Designing an antibody against a Paenibacillus lamin tail domain-containing protein

The target is a lamin tail domain-containing protein from the bacterium Paenibacillus.

Target sequence: MGNIPIDSGDPTDAVEGALYIAGAIVKPGQEDRAAEESVTLLNASDRPIDLAGWSIANKAKRKFLLGQTILPGQYLTIPIAQGTAGAEFFRNKGDIITLLNADGLKVHGVSYTQRQVRSGWTIKF

Starting antibody, heavy and light variable domains, each numbered straight along its chain: VH: DVQLKQSGPGLVQPSQSLSITCTVSGFSLSLFPVHWVRQSPGKGLEWLGVIKYDGEKIYNAAFISRLTISKDNSKSQVFFKMNSLQANDTGIYYCGRLSNASDKDYWGQGTSVTVSS VL: DIQMTQTTSSLSASLGDRVTISCRASQDISKFLNWYQQKPDGTVKLLIYYASFLKSGVPSRFSGSGSGTDYSLTISNLEQEDIATYFCQQNDLYPWTFGGGTKLEIK

The two are predicted to dock like this:
């Protein structure tokens, strides 16, 4: 039996421009025992998007890896878990939140100021 | 460029083990899963297992007793070992970076395995 | 495990025909269904993912549909190069599983 290859697919352009940062919790509230920083993404496209290799970056260019699949029309809230340290990923004095695809390219970016930060509140973008 | 290159023996005697190394480039094994699929004349296409970015392994139950998948992230290598080969294990074995939410599929060139007896 | 059934193992059709190949899952797979084409030389290509989206470069005469447990691949205006075996594959839950294939021949 000879070698019968499976033909590898070429990369295709995704409709990545339909994926948005819709909100974030940057200063968790004390009332919620599970409270942590988070980002909420929206997939406004008609197909699922695999977030393997994607990341969220802050102004300091630190990255938090994603890996979920976000379904068509889904708002997906992703907790920014920093292990046991609980170190803040997003600054209370303002920050930039950047969504990077698997190639490290910016898909969406938002920013917020200190005036928008309230404990336990979602910043909408 | 994403590539997966396979190495390993092509001719195996019955009851022996098959070992294939899948060397990847263009992506990190710490970010993406790698799947194993085989193609055989008698059974068509079969998914054999996956090693996920965090090292979790999931095996097809029909192979779990004799299949081990492992990896070395620093060497960009995924290792496939299957024991106790029989004639019906003859086929072409592929590693792949695959997804259920994308048309971006990347396959190794395949390792043709013949189990003579 | 999710069983994938292609009841028709072989099909004959004429050039220019419209052909529909069926695939049934043993449980709801939420449209996580691929179609693969295996040419006579053994080369396998992904045609359709997520039940209905064409992979880039696949001719528009191919289409996929379905939801829940019932899925189909339709080939309109059949051409000689469409001689192949067509496999469905679910990728909703591990283990990922393939149908047994439907061999398409041109009369």
């Amino acid at each position: 039996m000879g070698n019968i290859p499976i033909d590898s697919g070429d990369p295709t352009d995704a409709v990545e421009g339909a994926l948005y940062i819709a909100g974030a919790i940057v200063k968790p509230g004390q009332e919620d025992r599970a409270a942590e920083e988070s980002v909420t993404l929206l997939n406004a496209s008609d197909r699922p998007i695999d977030l393997a290799g994607w990341s969220i970056a802050n102004k300091a260019k630190r990255k938090f890896l994603l890996g979920q699949t976000i379904l068509p029309g889904q708002y997906l809230t992703i907790p920014i878990a920093q292990g046991t340290a609980g170190a803040e990923f997003f600054r209370n004095k303002g920050d930039i939140i950047t969504l990077l695809n698997a190639d490290g390219l910016k898909v969406h970016g938002v920013s917020y100021t200190q005036r928008q930060v309230r404990s336990g509140w979602t910043i909408k973008f | 460029d994403v590539q997966l290159k396979q190495s390993g023996p092509g001719l195996v005697q019955p009851s022996q083990s098959l070992s294939i190394t899948c060397t990847v480039s263009g992506f990190s094994l710490s970010l993406f899963p790698v799947h194993w699929v085989r193609q055989s004349p008698g059974k068509g296409l079969e998914w054999l297992g996956v090693i996920k970015y965090d090292g979790e392994k999931i095996y097809n139950a029909a192979f779990i007793s004799r299949l081990t998948i492992s990896k070395d992230n620093s060497k960009s290598q995924v290792f496939f070992k299957m024991n106790s080969l029989q004639a019906n294990d003859t086929g072409i074995y592929y590693c792949g970076r695959l997804s259920n939410a994308s048309d971006k599929d990347y396959w190794g060139q395949g390792t043709s395995v013949t189990v003579s007896s | 495990d999710i069983q994938m059934t292609q009841t028709t193992s072989s099909l004959s059709a004429s050039l220019g025909d419209r052909v529909t190949i069926s695939c049934r899952a043993s449980q709801d797979i939420s449209k996580f269904l691929n179609w693969y084409q295996q040419k006579p030389d053994g080369t396998v290509k992904l045609l359709i993912y997520y039940a209905s989206f064409l992979k880039s470069g696949v001719p528009s005469r191919f289409s996929g549909s379905g939801s829940g447990t019932d899925y189909s691949l339709t080939i309109s205006n059949l051409e000689q190069e469409d001689i192949a075996t067509y496999f469905c594959q679910q990728n909703d839950l591990y283990p990922w599983t393939f149908g047994g294939g439907t061999k398409l021949e041109i009369k």

The structures and outcomes below are all computed, not measured: plausible predictions from a structural model that no experiment has checked.

The first step changes light tyrosine 49 to glutamate. The mutation is predicted to weaken binding greatly, so the starting design remains the best design so far. Light Tyr49 is a framework residue beside the second light loop, and in the starting model it only grazes target Arg47. With glutamate there, the model no longer settles on a reliable placement, so there are no new contacts to read. The contacts don't explain the size of the loss, since a negative glutamate near a positive arginine might have been expected to help.

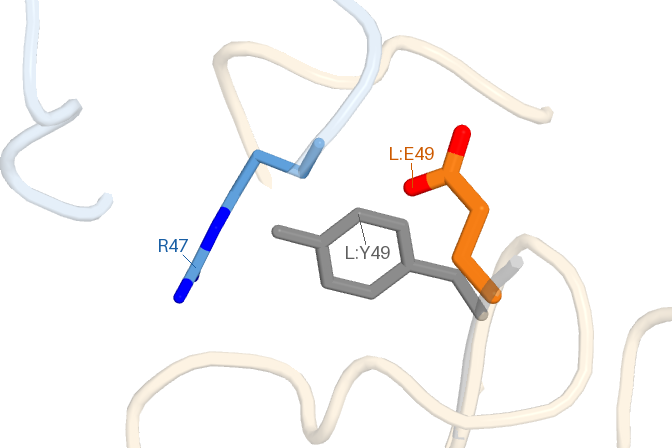
Light tyrosine 49 to glutamate, laid onto the earlier design's pose, with target Arg47 (old side chain gray, new one orange, target residues blue). The close-ups each come from a single predicted structure, whose polar contacts are dashed; the text counts only contacts that most of the models share.

Next come two mutations in the third heavy loop, serine 99 to asparagine and aspartate 103 to threonine. Together they score far below the best design so far, which stays the starting antibody. Before the change, heavy Ser99 hydrogen-bonds to target Asp50, and heavy Asp103 rests against target Thr12. Afterwards the model gives no dependable arrangement of the two proteins. Asparagine is also polar but larger than serine, so size may matter near Asp50. The pair was tried only together, however, and the blame can't be divided.

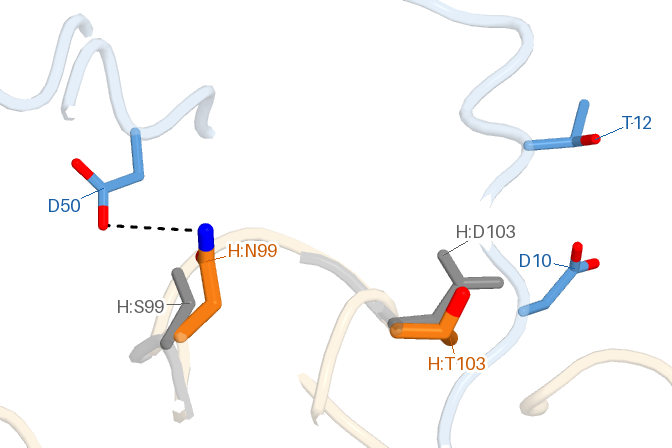
Heavy serine 99 to asparagine and aspartate 103 to threonine, with target Asp10, Thr12 and Asp50.

The same loop changes again in the third step, with heavy alanine 101 to proline and heavy aspartate 105 to serine. This pair, too, is predicted to weaken binding greatly, and the start is kept. Heavy Ala101 sits against target Pro48, Ile49 and Asp50, while the backbone of heavy Asp105 hydrogen-bonds with the backbone of target Gly9. The new model is too uncertain to show what replaces these contacts. Proline stiffens a backbone, which may not suit this loop, but the result can't be pinned on either mutation.

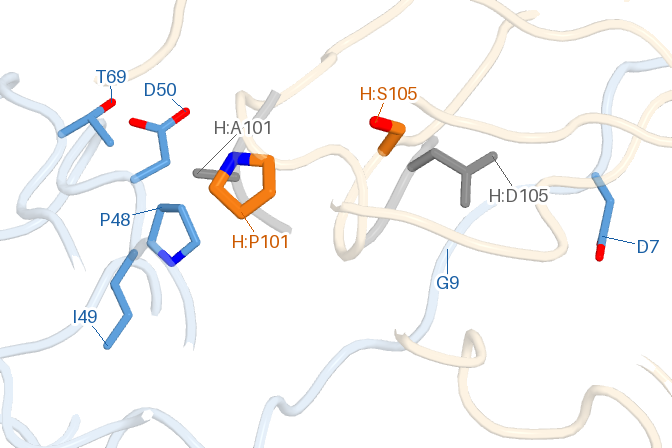
Heavy alanine 101 to proline and aspartate 105 to serine, with target Asp7, Gly9, Pro48, Ile49, Asp50 and Thr69.

The fourth step works on both chains: heavy leucine 31 to phenylalanine and light phenylalanine 53 to glutamate. The double mutant scores far below the best design so far, so neither change is carried forward. Heavy Leu31, in the first heavy loop, touches target Leu65, a greasy partner for a greasy side chain. Light Phe53, in the second light loop, lies against target Asp46 and Arg47. Glutamate gives up the aromatic ring and adds a negative charge close to Asp46, which may be unfavorable. No trustworthy pose remains to test that idea, and the phenylalanine at heavy 31 may share the blame.

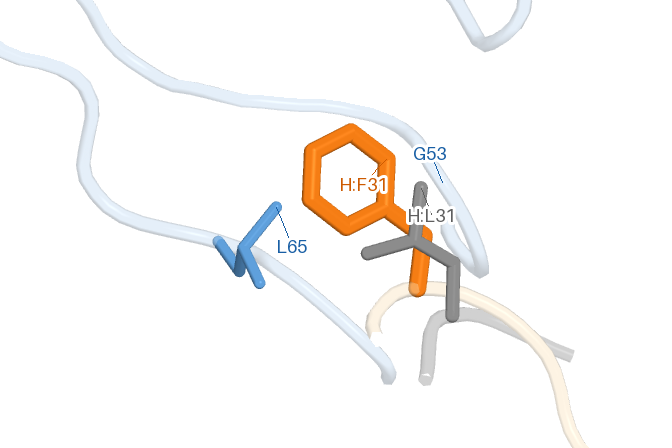
Heavy leucine 31 to phenylalanine, with target Gly53 and Leu65.

In the fifth step, heavy alanine 101 becomes phenylalanine and light phenylalanine 53 becomes threonine. Binding is again predicted to weaken greatly, and the starting antibody holds its place. One mutation puts a large ring where a small methyl group touched Pro48, Ile49 and Asp50 of the target; the other removes a ring from beside Asp46 and Arg47. Either could plausibly do harm, the first by crowding and the second by losing contact surface. The model finds no convincing placement for the pair, so the two effects stay tangled.

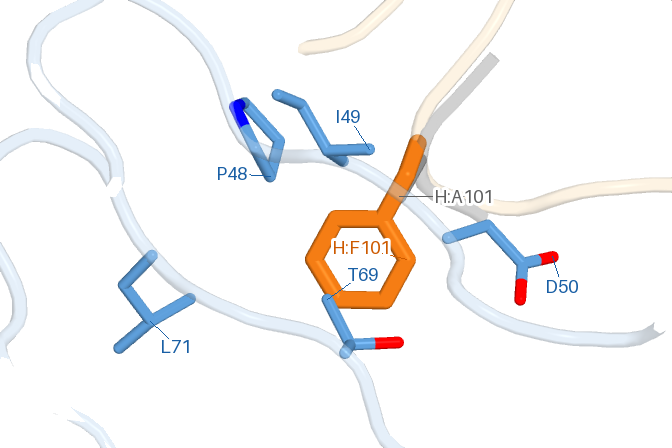
Heavy alanine 101 to phenylalanine, laid onto the earlier design's pose, with target Pro48, Ile49, Asp50, Thr69 and Leu71.

A single mutation follows, heavy alanine 101 to threonine. It scores far below the best design so far, which is still the start. Here nothing else has changed, so the loss belongs to this position. Threonine is only modestly larger than alanine and adds a hydroxyl group, yet the predicted complex loses its definition. The likeliest reading is that the space facing target Pro48, Ile49 and Asp50 has little room for anything bigger than alanine.

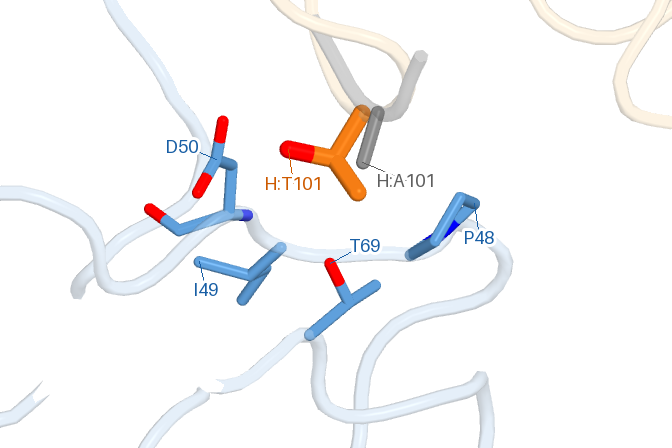
Heavy alanine 101 to threonine, laid onto the earlier design's pose, with target Pro48, Ile49, Asp50 and Thr69.

The seventh step pairs heavy tyrosine 106 to isoleucine with light phenylalanine 53 to tyrosine. The result scores below the best design so far, a plain loss but not a collapse, and the start is retained. Heavy Tyr106, at the end of the third heavy loop, only brushes target Ser8, Gly9 and Pro11; isoleucine keeps just a faint touch on Ser8. Light Tyr53 still lies against target Arg47 but no longer against Asp46. Keeping an aromatic ring at light 53 may be why the pose survives, though the contacts don't say which mutation causes the drop.

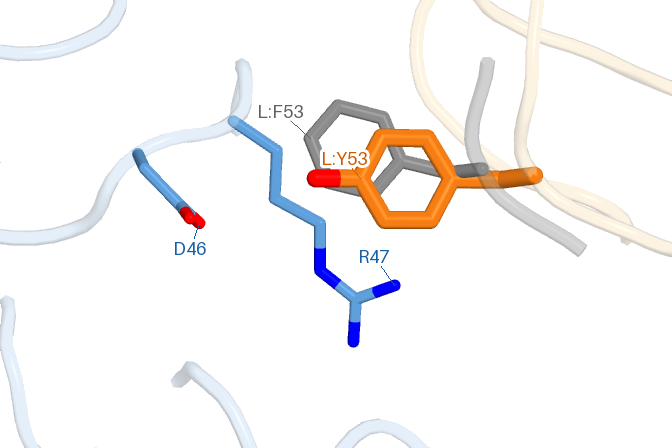
Light phenylalanine 53 to tyrosine, with target Asp46 and Arg47.

Now light tyrosine 50 is changed to proline. This mutation alone is predicted to weaken binding greatly, and it is not carried forward. Light Tyr50 belongs to the second light loop and rests on target Pro48. Proline is smaller and has no aromatic ring, so it probably can't cover target Pro48 as tyrosine does. The model offers no firm pose in which to check.

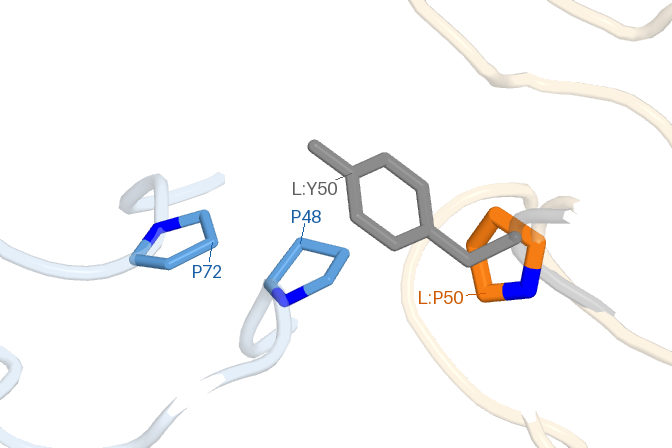
Light tyrosine 50 to proline, laid onto the earlier design's pose, with target Pro48 and Pro72.

The ninth step returns to heavy tyrosine 106, this time changing it to leucine alone. The mutant scores level with the best design so far, and the start is kept. Leucine 106 has no lasting contact with the target, and the whole pose shifts a little. Elsewhere, heavy Tyr53 comes to rest on target Leu65 and the backbone of heavy Ala101 hydrogen-bonds with that of target Asp50, while heavy Phe32 moves off target Gly53. Since tyrosine's own contacts were faint, losing them probably costs little.

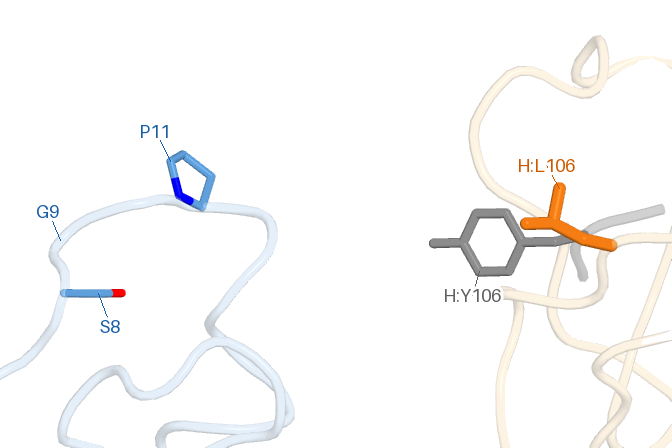
Heavy tyrosine 106 to leucine, with target Ser8, Gly9 and Pro11.

Two neighbors in the second light loop change next, light tyrosine 50 to isoleucine and light phenylalanine 53 to leucine. Together they score far below the best design so far, still the starting antibody. Both replacements are greasy, but neither is aromatic. Tyr50 had covered target Pro48, and Phe53 had covered Asp46 and Arg47; without both rings, the model loses a dependable pose. This suggests that greasiness alone is not enough here, though the step can't show which ring matters more.

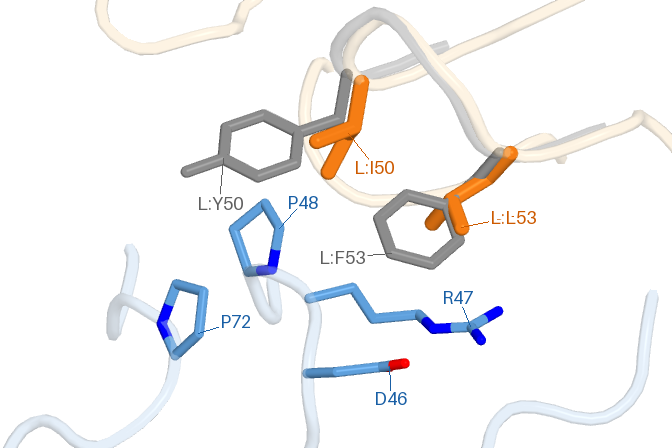
Light tyrosine 50 to isoleucine and phenylalanine 53 to leucine, laid onto the earlier design's pose, with target Asp46, Arg47, Pro48 and Pro72.

The eleventh step changes heavy leucine 31 to lysine. It scores above the best design so far and replaces it, so later steps build on lysine 31. The new side chain still touches target Leu65, and heavy Tyr53, from the second heavy loop, now joins it there. In exchange, heavy Lys104 leaves target Thr12. Lysine has a long hydrocarbon stretch that can lie against leucine while its charged end stays in water, which may be why a charged residue is tolerated beside a greasy one.

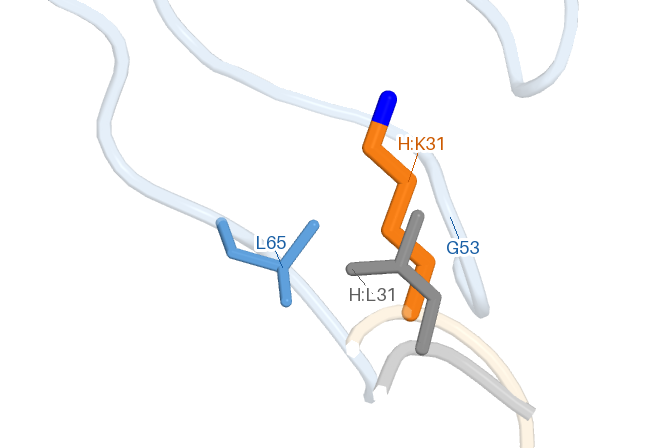
Heavy leucine 31 to lysine, with target Gly53 and Leu65.

With lysine 31 in place, light tyrosine 50 is changed to tryptophan. The mutation is predicted to leave binding about the same, so tyrosine stays. In the current best, light Tyr50 touches target Arg47 and Pro48. The larger tryptophan keeps Pro48 but trades Arg47 for Pro72 as the pose shifts. One aromatic ring apparently does the work of another here, with the lost and gained contacts roughly balancing.

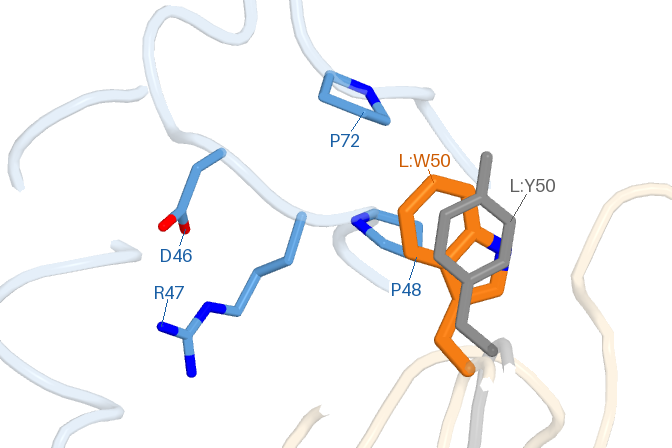
Light tyrosine 50 to tryptophan, with target Asp46, Arg47, Pro48 and Pro72.

Next, heavy alanine 101 is trimmed to glycine. The mutant scores below the best design so far, which keeps its alanine. Ala101 rests on target Pro48 and Asp50; glycine, with no side chain to offer, has only a slight touch on Pro48 and Ile49, and the pose shifts. The loss probably reflects that missing methyl group. It is milder than the one seen with threonine.

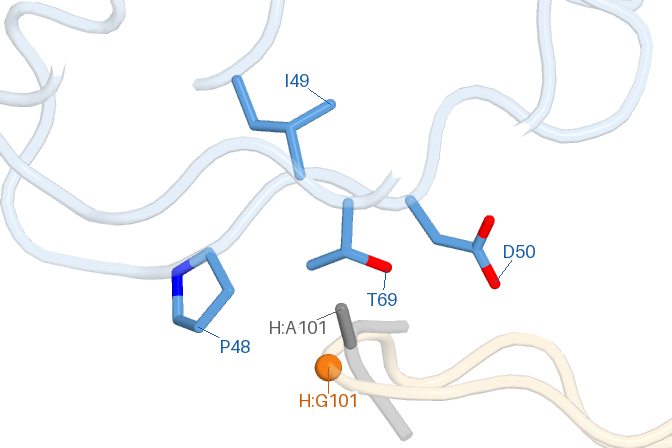
Heavy alanine 101 to glycine, with target Pro48, Ile49, Asp50 and Thr69.

The fourteenth step combines the two previous mutations, heavy alanine 101 to glycine and light tyrosine 50 to tryptophan. The combination is predicted to weaken binding, and the best design so far is unchanged. Tryptophan again reaches target Pro48 and Pro72, while glycine barely meets Pro48. Heavy Ser99 stays against target Asp50 but loses its hydrogen bond, and the backbone of heavy Asn100 forms one to Asp50 instead. Because tryptophan alone was neutral and glycine alone was harmful, glycine is the likelier source of the loss, and the larger ring doesn't make up for it.

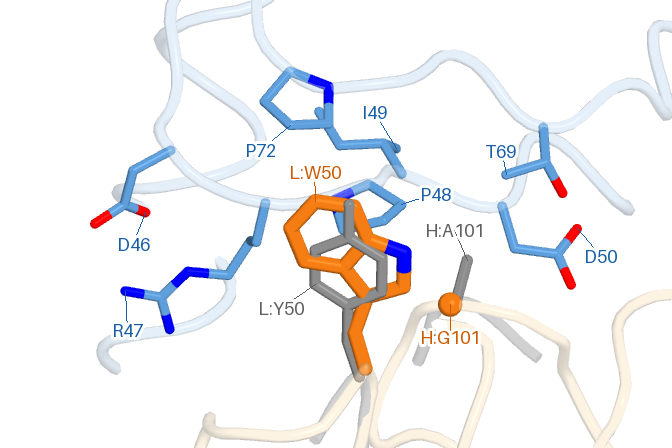
Light tyrosine 50 to tryptophan and heavy alanine 101 to glycine, with target Asp46, Arg47, Pro48, Ile49, Asp50, Thr69 and Pro72.

In the fifteenth step, heavy serine 99 becomes threonine. It scores below the best design so far, and serine is kept. Threonine retains the hydroxyl group, and the hydrogen bond to target Asp50 is still there, so that bond can't explain the drop. Around it, heavy Lys31 leaves target Leu65, and light Tyr50 swaps Arg47 for Pro72. Threonine's extra methyl group may crowd the site slightly and nudge these neighbors.

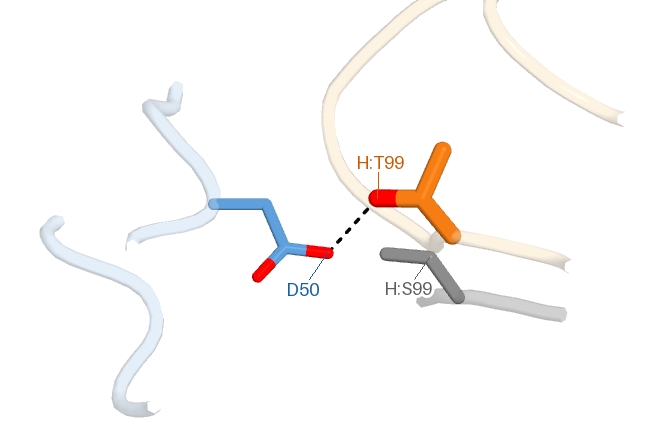
Heavy serine 99 to threonine, with target Asp50.

The sixteenth step makes one mutation in each chain: heavy tyrosine 53 to histidine and light phenylalanine 32 to leucine. Together they are predicted to strengthen binding, and the pair becomes the new best design so far. Histidine 53 stays on target Leu65. Leucine 32, in the first light loop, keeps target Leu71 but gives up Pro48. As the pose shifts, heavy Asn100 gains target Thr69 and light Tyr50 moves from Arg47 to Pro72, while heavy Lys31 leaves Leu65 and light Phe53 leaves Asp46. The smaller leucine may allow a closer fit, but the two mutations were never separated, so the credit is shared.

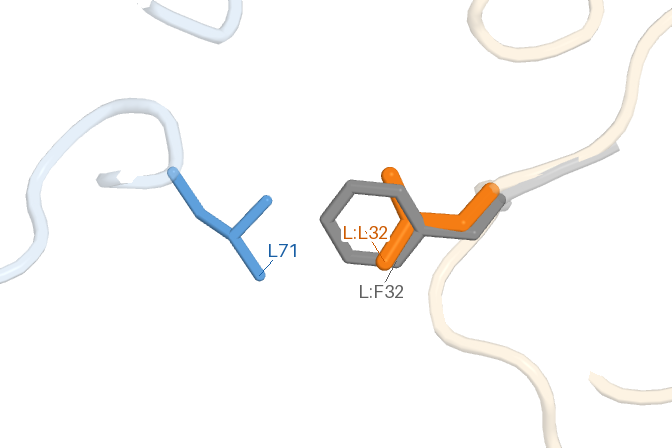
Light phenylalanine 32 to leucine, with the old binder laid onto the new pose and target Leu71 shown.

That design is the best overall. It carries heavy lysine 31, heavy histidine 53 and light leucine 32, and it scores far above the starting antibody.

Final design: VH: DVQLKQSGPGLVQPSQSLSITCTVSGFSLSKFPVHWVRQSPGKGLEWLGVIKHDGEKIYNAAFISRLTISKDNSKSQVFFKMNSLQANDTGIYYCGRLSNASDKDYWGQGTSVTVSS VL: DIQMTQTTSSLSASLGDRVTISCRASQDISKLLNWYQQKPDGTVKLLIYYASFLKSGVPSRFSGSGSGTDYSLTISNLEQEDIATYFCQQNDLYPWTFGGGTKLEIK

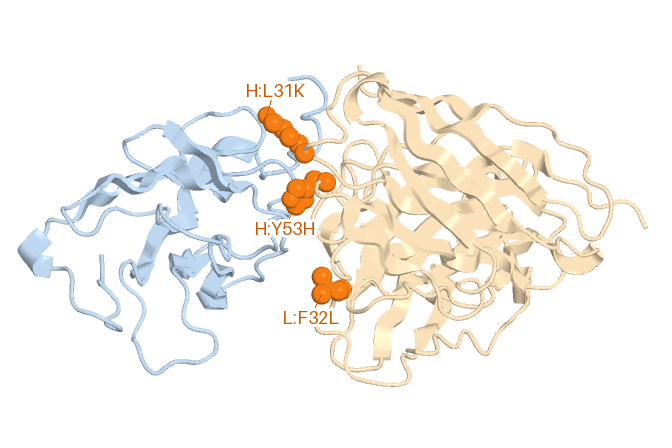
The whole final complex, with the target pale blue, the binder pale orange and the side chains that differ from the start as orange spheres.

What does this target want from a binder? In the final model, the contacts gather on two stretches of the target, residues 46 to 53 and 65 to 72. The predictions most clearly favor a small residue at heavy 101, facing target Pro48, Ile49, Asp50 and Thr69. Alanine suits it; glycine gives up contact, and threonine alone is very costly. Proline and phenylalanine also failed there, though in company with other mutations.

Beside it, heavy 99 favors serine, small and able to hydrogen-bond to target Asp50. Threonine keeps that bond and still scores lower, so the bond alone is not sufficient. Heavy Asn100, never mutated here, hydrogen-bonds to target Thr69 in the final model.

On the light chain, position 50 favors a broad aromatic side chain over target Pro48 and Pro72. Tyrosine and tryptophan score alike, while proline is far worse. Light 53 probably wants an aromatic ring near target Arg47, but every change there came with another, so this is less certain. Light Tyr49 is best left alone, at least as regards glutamate.

Around target Leu65, the predictions favor lysine at heavy 31, and they accept histidine at heavy 53 alongside leucine at light 32, which meets target Leu71. Heavy Phe32, also never mutated, covers target Ala52 and Gly53. Heavy 106 matters less, since leucine does as well there as tyrosine. The main things to avoid are bulk at heavy 101 and the loss of the aromatic ring at light 50.